# Side-chain changes in a minibinder against a Bacillota anti-sigma factor antagonist

The binder covers a surface of the anti-sigma factor antagonist from Bacillota where short helical stretches and loops present hydrophobic side chains among charged and polar ones. It is a 94-residue minibinder that faces this surface mainly with helices 1 and 4.

Target sequence: MPLTVKKQGEKLVASIRGDIDHHSALALRNAIDEAISRFRSKTLVLDFSEVTFMDSSGVGLVLGRYRNICAYGGELELRGLSLRHMKIMKLSGIEKIAKIKGGEENVKAAK

Starting binder sequence: SKVEAIKQSLLFMVDIFAKALGEESKEAKKKLKKLKKKIKKKAKSLDELEEFLEEFREIFEKYKDEIDEDMKAYLKEQFKYKKKKLKKLKKENQ

The two are predicted to dock like this:
């Protein structure tokens, strides 16, 4: 499965690899939701560093995990988005529901 | 359903393109808004989705230089992906 889930302190880190499309998003959703239920971490981190392709299912995956983690009183963080995918998330309104690491931090680091 | 999934994905492409355009791109946004309405009302089959994907391509080719290179590349990638997906699904339905 192109997904690794690890607990790191108070964070649950789901590292996604390869394509996020309608087919793979279903399996990713199920595996991440099982991990949320089991660990009940305060922060879910979705790491996109090894994502090569992402359609609308990627936005849906984020929205669904946000709703799930909020049911446990937690919060959502996104990491490792390419500049292109970060623009897509921002245009989709994801900044309102998740902390996007890499955007502002990458810009600041490049200065 | 697979048809509904592709329909929602196409609507997403249209929305992303419209949002990537600046305020000055009113003609492109108007055409994308009309396309969005057509897809919502009429897209019920793989053939109709192909027709709307081609309509999207025509709008994209005319107005693609009004968005930045990252968004242009993303939309090209999405078009190729959906075209391939539709061909595969039509073959499976034979």
């Amino acid at each position: 499965m192109p997904l690794t889930v690890k607990k790191q302190g108070e964070k649950l880190v789901a590292s996604i690899r390869g394509d996020i499309d309608h087919h793979s998003a279903l399996a990713l959703r199920n595996a991440i939701d099982e991990a949320i239920s089991r660990f009940r971490s305060k922060t879910l981190v979705l790491d996109f560093s090894e994502v090569t392709f992402m359609d609308s299912s990627g936005v849906g995956l984020v929205l669904g995990r946000y709703r799930n983690i909020c049911a446990y009183g937690g919060e959502l963080e996104l990491r490792g988005l390419s500049l292109r995918h970060m623009k897509i998330m921002k245009l989709s309104g994801i900044e309102k529901i998740a902390k996007i690491k890499g955007g502002e931090e990458n810009v600041k680091a490049a200065k | 359903s697979k048809v509904e999934a592709i329909k929602q994905s196409l609507l997403f492409m249209v929305d992303i393109f419209a949002k990537a355009l600046g305020e000055e791109s009113k003609e492109a946004k108007k055409k994308l808004k009309k396309l969005k309405k057509k897809i919502k009302k009429k897209a019920k089959s793989l053939d109709e989705l192909e027709e709307f994907l081609e309509e999207f391509r025509e709008i994209f080719e005319k107005y693609k230089d009004e968005i930045d290179e990252d968004m242009k590349a993303y939309l090209k990638e999405q078009f190729k992906y959906k075209k391939k997906k539709l061909k595969k699904l039509k073959k499976e339905n034979q």

All structures and outcomes here are computed, not measured, and real binding may differ. Every mutation is in the binder, and each variant is compared with the template, the best design up to that point.

## Helix 1 beside the target's H22 and S56

Predicted binding improves with K2E and S9N. E2 forms hydrogen bonds with target H22 and H23, where K2 had no stable contact. S9 only grazed target D55 and S56, whereas the longer N9 rests against D55 and hydrogen-bonds to S56. Binder K82 also gains a salt bridge to D55. Either mutation could be responsible, and both enter the template.

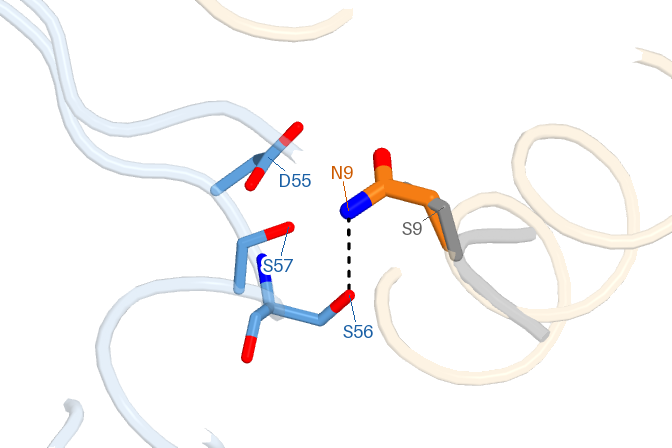
S9N beside target D55, S56 and S57, with the old side chain gray, the new one orange and target residues blue. Here and below, any dashes link polar atoms that lie close in one sampled model; the text counts only contacts that most of the models share.

## Helices 1 and 4 from the target's D21 to L91

Binding with D70N and M71R is predicted to worsen sharply. On helix 4, N70 loses the salt bridge from D70 to target K87. M71 lay against target K87 and I88, but R71 only brushes I88 and L91. Removing a negative charge and adding a positive one probably suits this basic patch poorly.

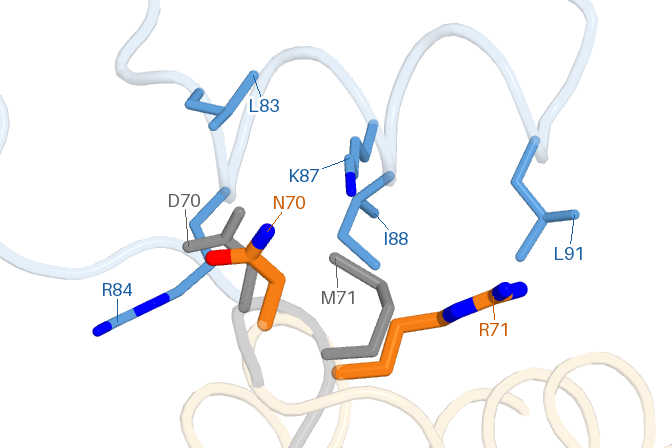
M71R and D70N with target L83, R84, K87, I88 and L91.

K19M with Y81I appears to impair modelled binding severely. In the template, K19 hydrogen-bonds to the backbone of target L91, while Y81 hydrogen-bonds to target D21 and lies against F53. Neither new side chain can donate such a bond, but the variant cannot be placed reliably, so its contacts are unknown.

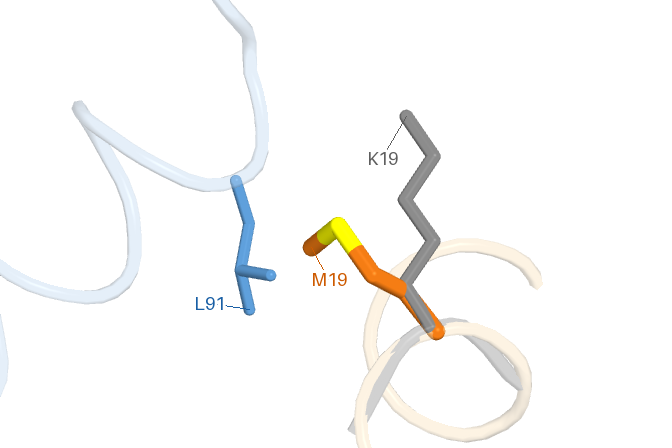
K19M near target L91, with the variant overlaid on the template's pose.

After D70Y and Y74L, the binder is expected to bind far more loosely. Y70 gives up the salt bridge to target K87. L74 still meets target R84 and I88, but loses the tyrosine's contact with H85 and its hydrogen bond to the M54 backbone. Binder I16 and M71 also lose contact with I88, suggesting a wider loosening.

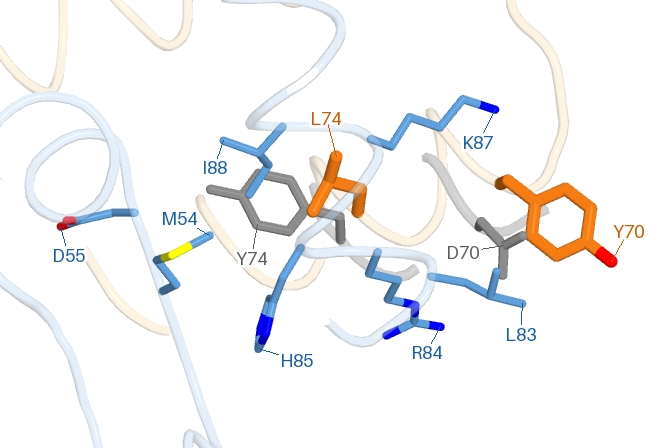
Y74L and D70Y with target M54, D55, R84, H85, K87 and I88.

The variant carrying D70N and Y81R is predicted to be a much poorer binder. It removes the charge paired with target K87 and the aromatic ring beside target F53. No dependable pose emerges, and the two effects cannot be separated.

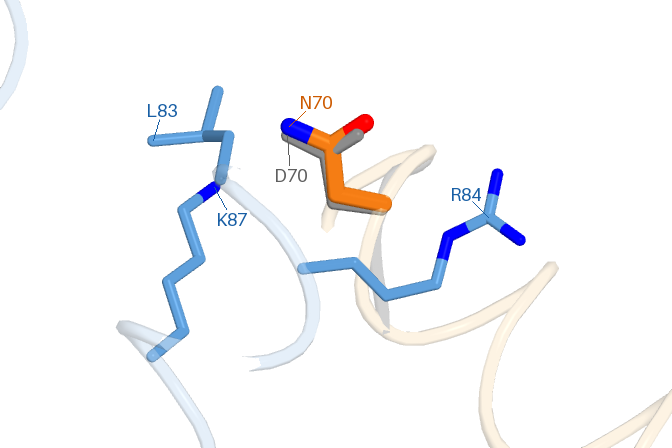
D70N near target L83, R84 and K87, with the variant overlaid on the template's pose.

A5L and Y81D may leave the binder far weaker than the template, by prediction. A5 on helix 1 touched target H22, and Y81 met D21 and F53. The new arrangement is uncertain, although an aspartate near the acidic D21 would plausibly be repelled.

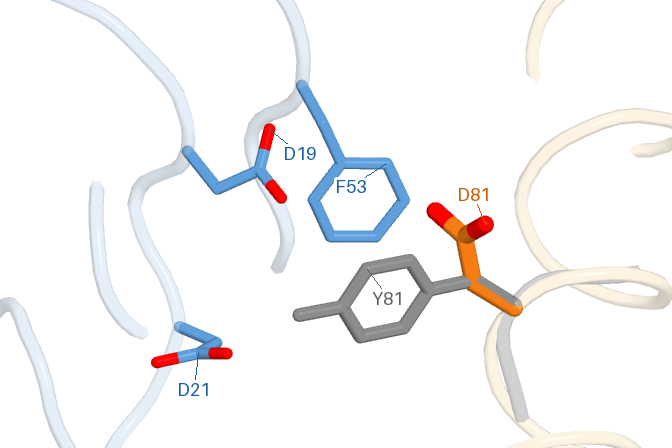
Y81D near target D19, D21 and F53, with the variant overlaid on the template's pose.

The computed verdict on I16K with K85Y is much worse binding. I16 sat against target I88 and L91, and K85 on helix 4 hydrogen-bonded to target H22. A charge in that hydrophobic contact could be costly, but without a reliable pose neither mutation can be singled out.

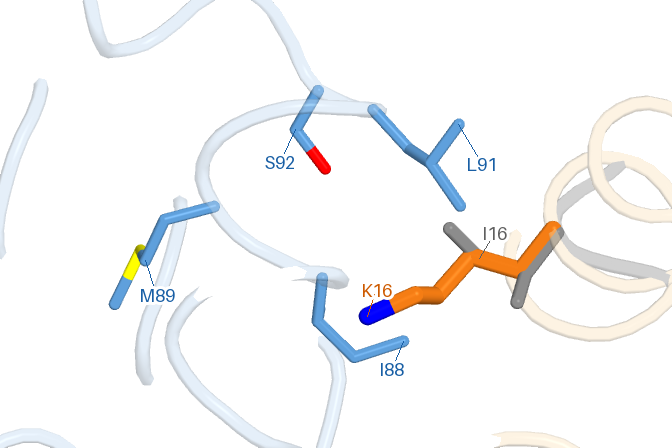
I16K near target I88, M89, L91 and S92, with the variant overlaid on the template's pose.

Binding with K19T alone worsens greatly in the model. The lysine lay along target L91 and bonded to its backbone, whereas threonine scarcely reaches it. Binder Y74 also loses its hydrogen bond to target M54. Side-chain length probably matters at this end of helix 1.

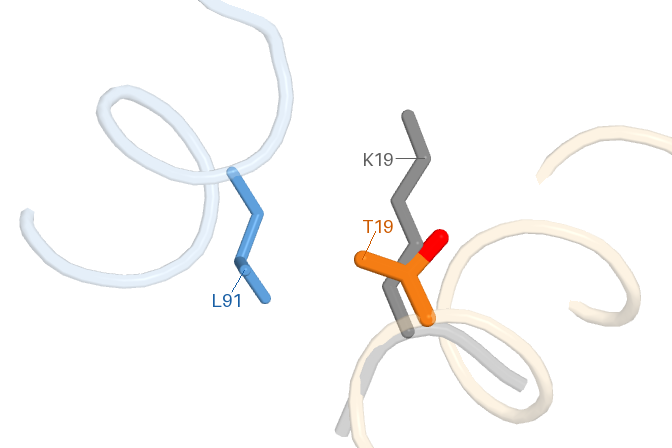
K19T beside target L91.

Y81E alone appears to impair predicted binding severely. Glutamate still touches target F53, but loses the tyrosine's contact and hydrogen bond with D21 and brings a negative charge close to target D55. Repulsion may compound the loss of the ring.

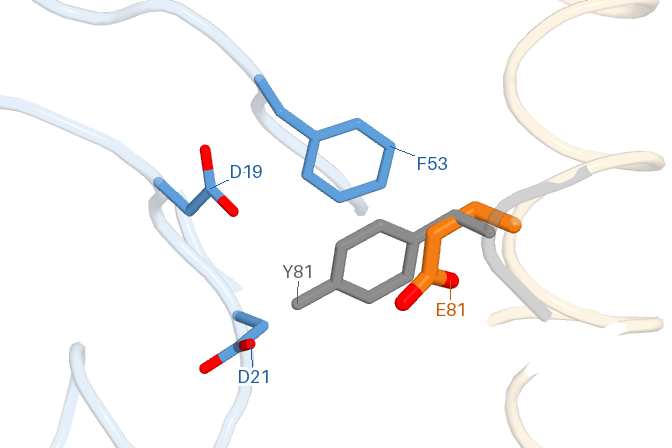
Y81E with target D19, D21 and F53.

After Y74F, the binder is expected to bind more loosely. The ring stays against target R84, H85 and I88, but without the hydroxyl it cannot bond to the M54 backbone. Binder I16 also loses contact with target L91. The hydroxyl seems to help in this template.

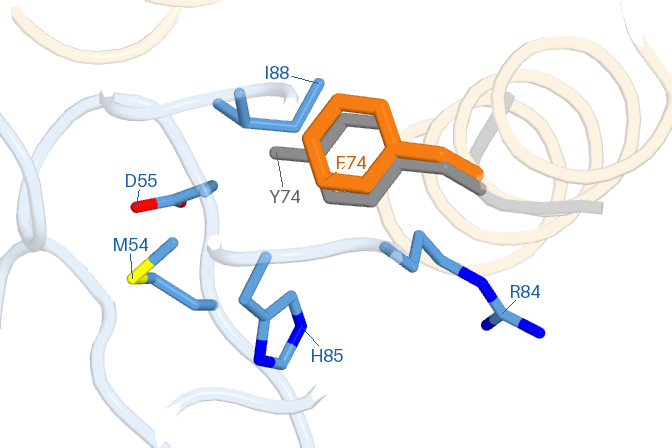
Y74F with target M54, D55, R84, H85 and I88.

N9E with Y81K probably makes a much worse binder, according to the model. N9 contacted target D55 and S56, and Y81 contacted D21 and F53. Glutamate could repel D55, and lysine offers F53 no ring, though the complex is too uncertain to confirm either explanation.

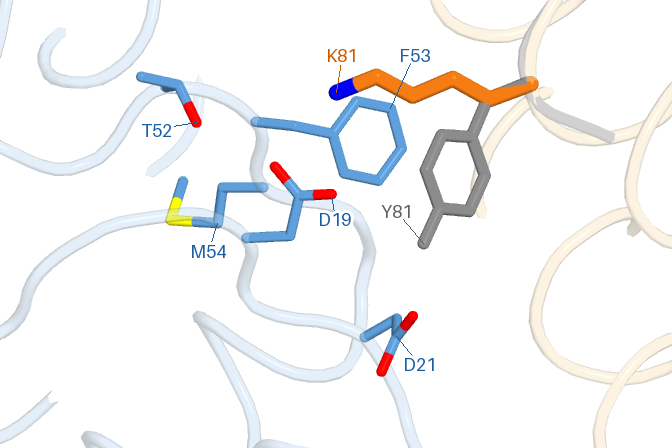
Y81K near target D19, D21, T52, F53 and M54, with the variant overlaid on the template's pose.

K19I and Y74A may render the binder much less potent in predicted binding. They remove the groups that bonded to the backbones of target L91 and M54, and alanine cannot fill the ring's space beside R84, H85 and I88. The model finds no trustworthy placement.

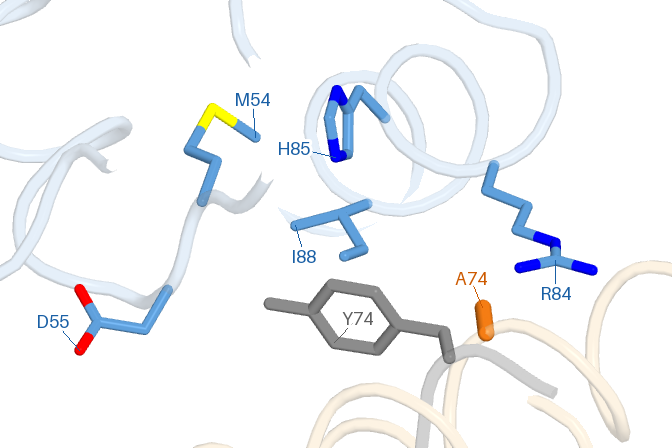
Y74A with target M54, D55, R84, H85 and I88.

For Y74W with E77Y, the prediction is far weaker binding. W74 retains the hydrogen bond to target M54 and contact with R84 and I88, but loses H85. E77 lay against target F53, whereas Y77 meets target K111. The M54 bond is evidently insufficient to rescue this pair of larger side chains.

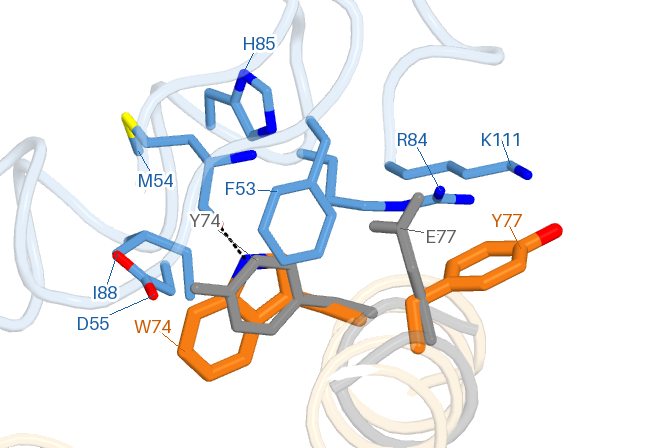
Y74W and E77Y with target F53, M54, D55, R84, H85, I88 and K111.

Binding with Y74D and Y81Q is expected to worsen markedly. D74 keeps only target I88 among its former partners, and Q81 keeps only F53. The hydrogen bonds to target M54 and D21 disappear, probably because these shorter side chains lack the tyrosines' reach.

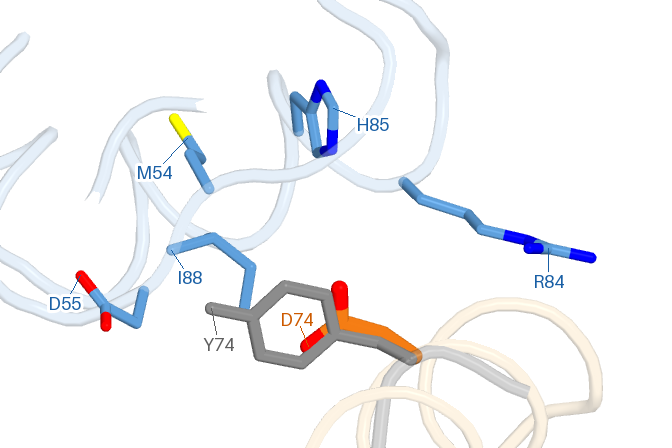
Y74D with target M54, D55, R84, H85 and I88.

## The target's H22 and D55, and its R84 helix

A5Y with D70E appears to improve predicted binding. Y5 keeps the alanine's contact with target H22 and extends to D55, forming a hydrogen bond. The longer E70 touches target L83 and forms a salt bridge with R84, where D70 paired with K87. Their separate contributions are unresolved, and both are carried forward.

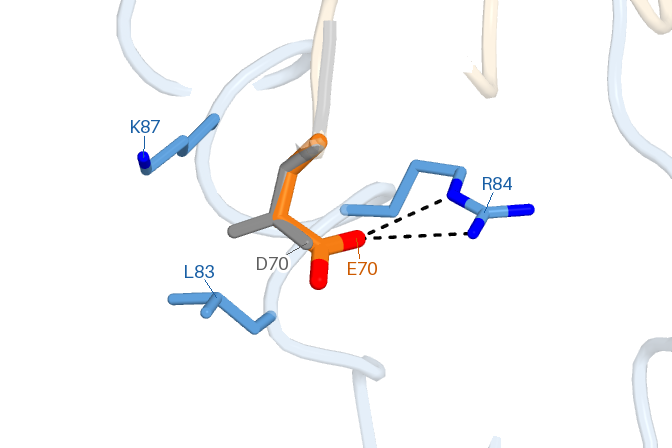
D70E with target L83, R84 and K87.

After M71V, the binder is expected to bind more tightly. Methionine touched target R84, K87 and I88, while valine settles against I88 and L91. Binder D68 and E70 gain contact with K87 and R84, respectively. The compact side chain may suit the hydrophobic pair while leaving room for those acids. V71 joins the template.

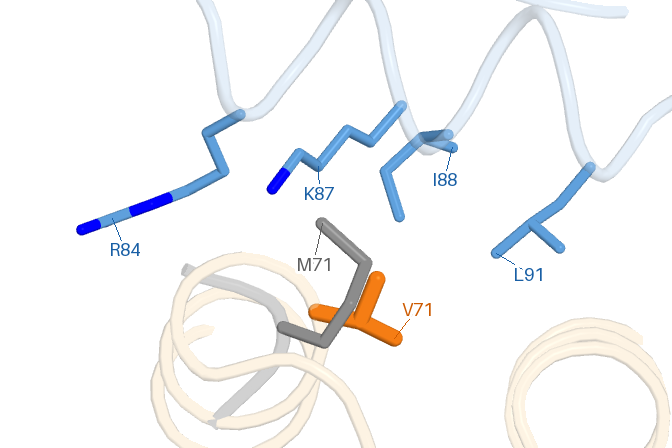
M71V with target R84, K87, I88 and L91.

## Around the target's M54 and D55

The N9H and Q78G variant is predicted to be a poorer binder. H9 keeps contact with target D55 and the bond to the S56 backbone, but loses the asparagine's other bond to S56. G78 forfeits the glutamine's contacts with target F53 and D55 and its bond to the M54 backbone. Glycine may also destabilize helix 4.

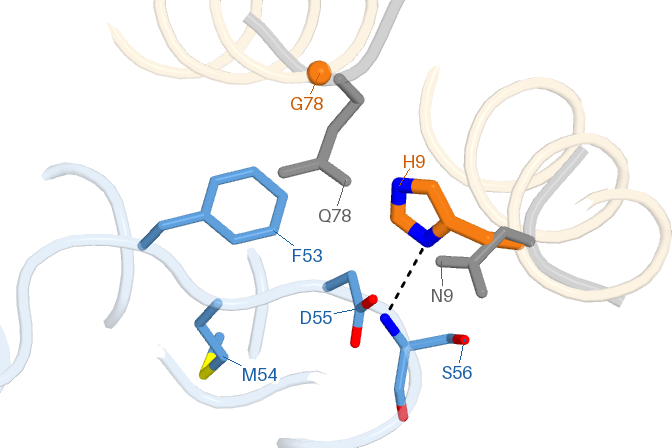
N9H and Q78G with target F53, M54, D55 and S56.

Y5S and K85N may leave the binder about as potent as the template, by prediction. S5 still touches target H22 but loses D55, and N85 has no stable contact where K85 grazed target H23. The bond from Y5 to D55 therefore seems dispensable here. The template is unchanged.

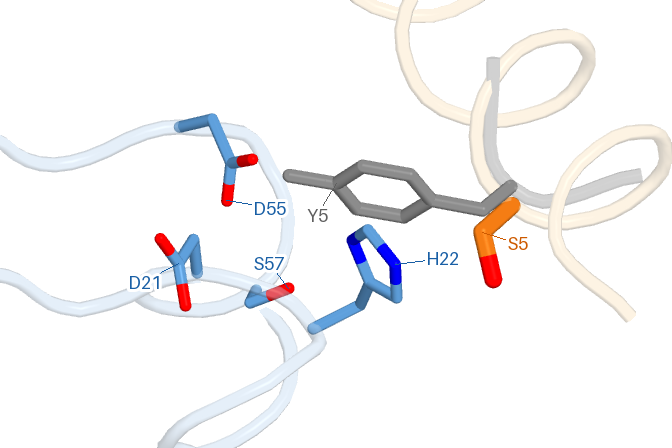
Y5S with target D21, H22, D55 and S57.

For Y74F in the current template, predicted binding is about steady. The ring again stays against target R84, H85 and I88 while losing M54, and binder F12 loses contact with I88. The contacts do not explain why this mutation is now tolerated. The template keeps Y74.

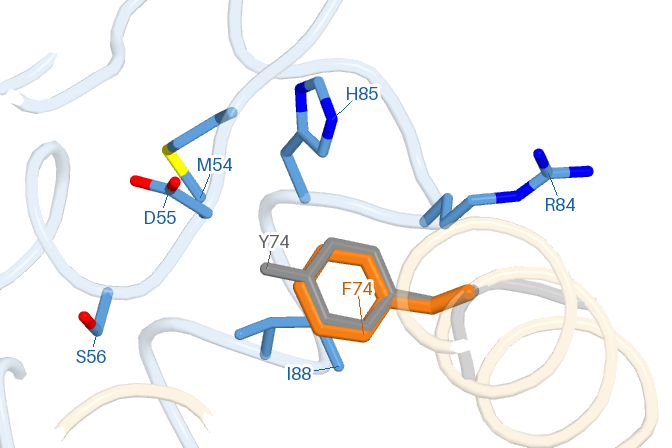
Y74F with target M54, D55, S56, R84, H85 and I88.

## The complete interface

The best design carries K2E, A5Y, S9N, D70E and M71V. It is predicted to bind far better than the starting design, with a confidently modelled interface.

Final binder sequence: SEVEYIKQNLLFMVDIFAKALGEESKEAKKKLKKLKKKIKKKAKSLDELEEFLEEFREIFEKYKDEIDEEVKAYLKEQFKYKKKKLKKLKKENQ

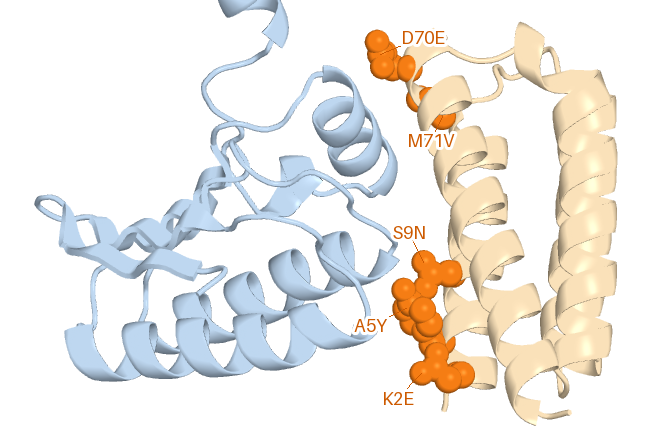
The final complex, with the target pale blue, the binder pale orange and side chains that differ from the start as orange spheres.

The predictions favor hydrophobic side chains over target V59, I88 and L91, supplied by binder F12, I16 and a compact V71. They also favor the long K19 beside L91, although its backbone hydrogen bond is absent from the final model. Acids at binder positions 68 and 70 complement target K87 and R84.

On helix 4, the favored residues are Y81, which reaches target D21 and F53, and a tyrosine or phenylalanine at 74, whose hydroxyl matters in one template but not the other. Polar contacts from binder N9, Q78 and K82 engage target M54, D55 and S56, while position 5 seems more permissive.

The changes to avoid in these models are shortening K19 and placing an acid at 81. Every variant that replaces Y81, removes the ring at 74, neutralizes position 70 or puts a positive charge at 16 or 71 also fares far worse, although most of that evidence comes from paired mutations.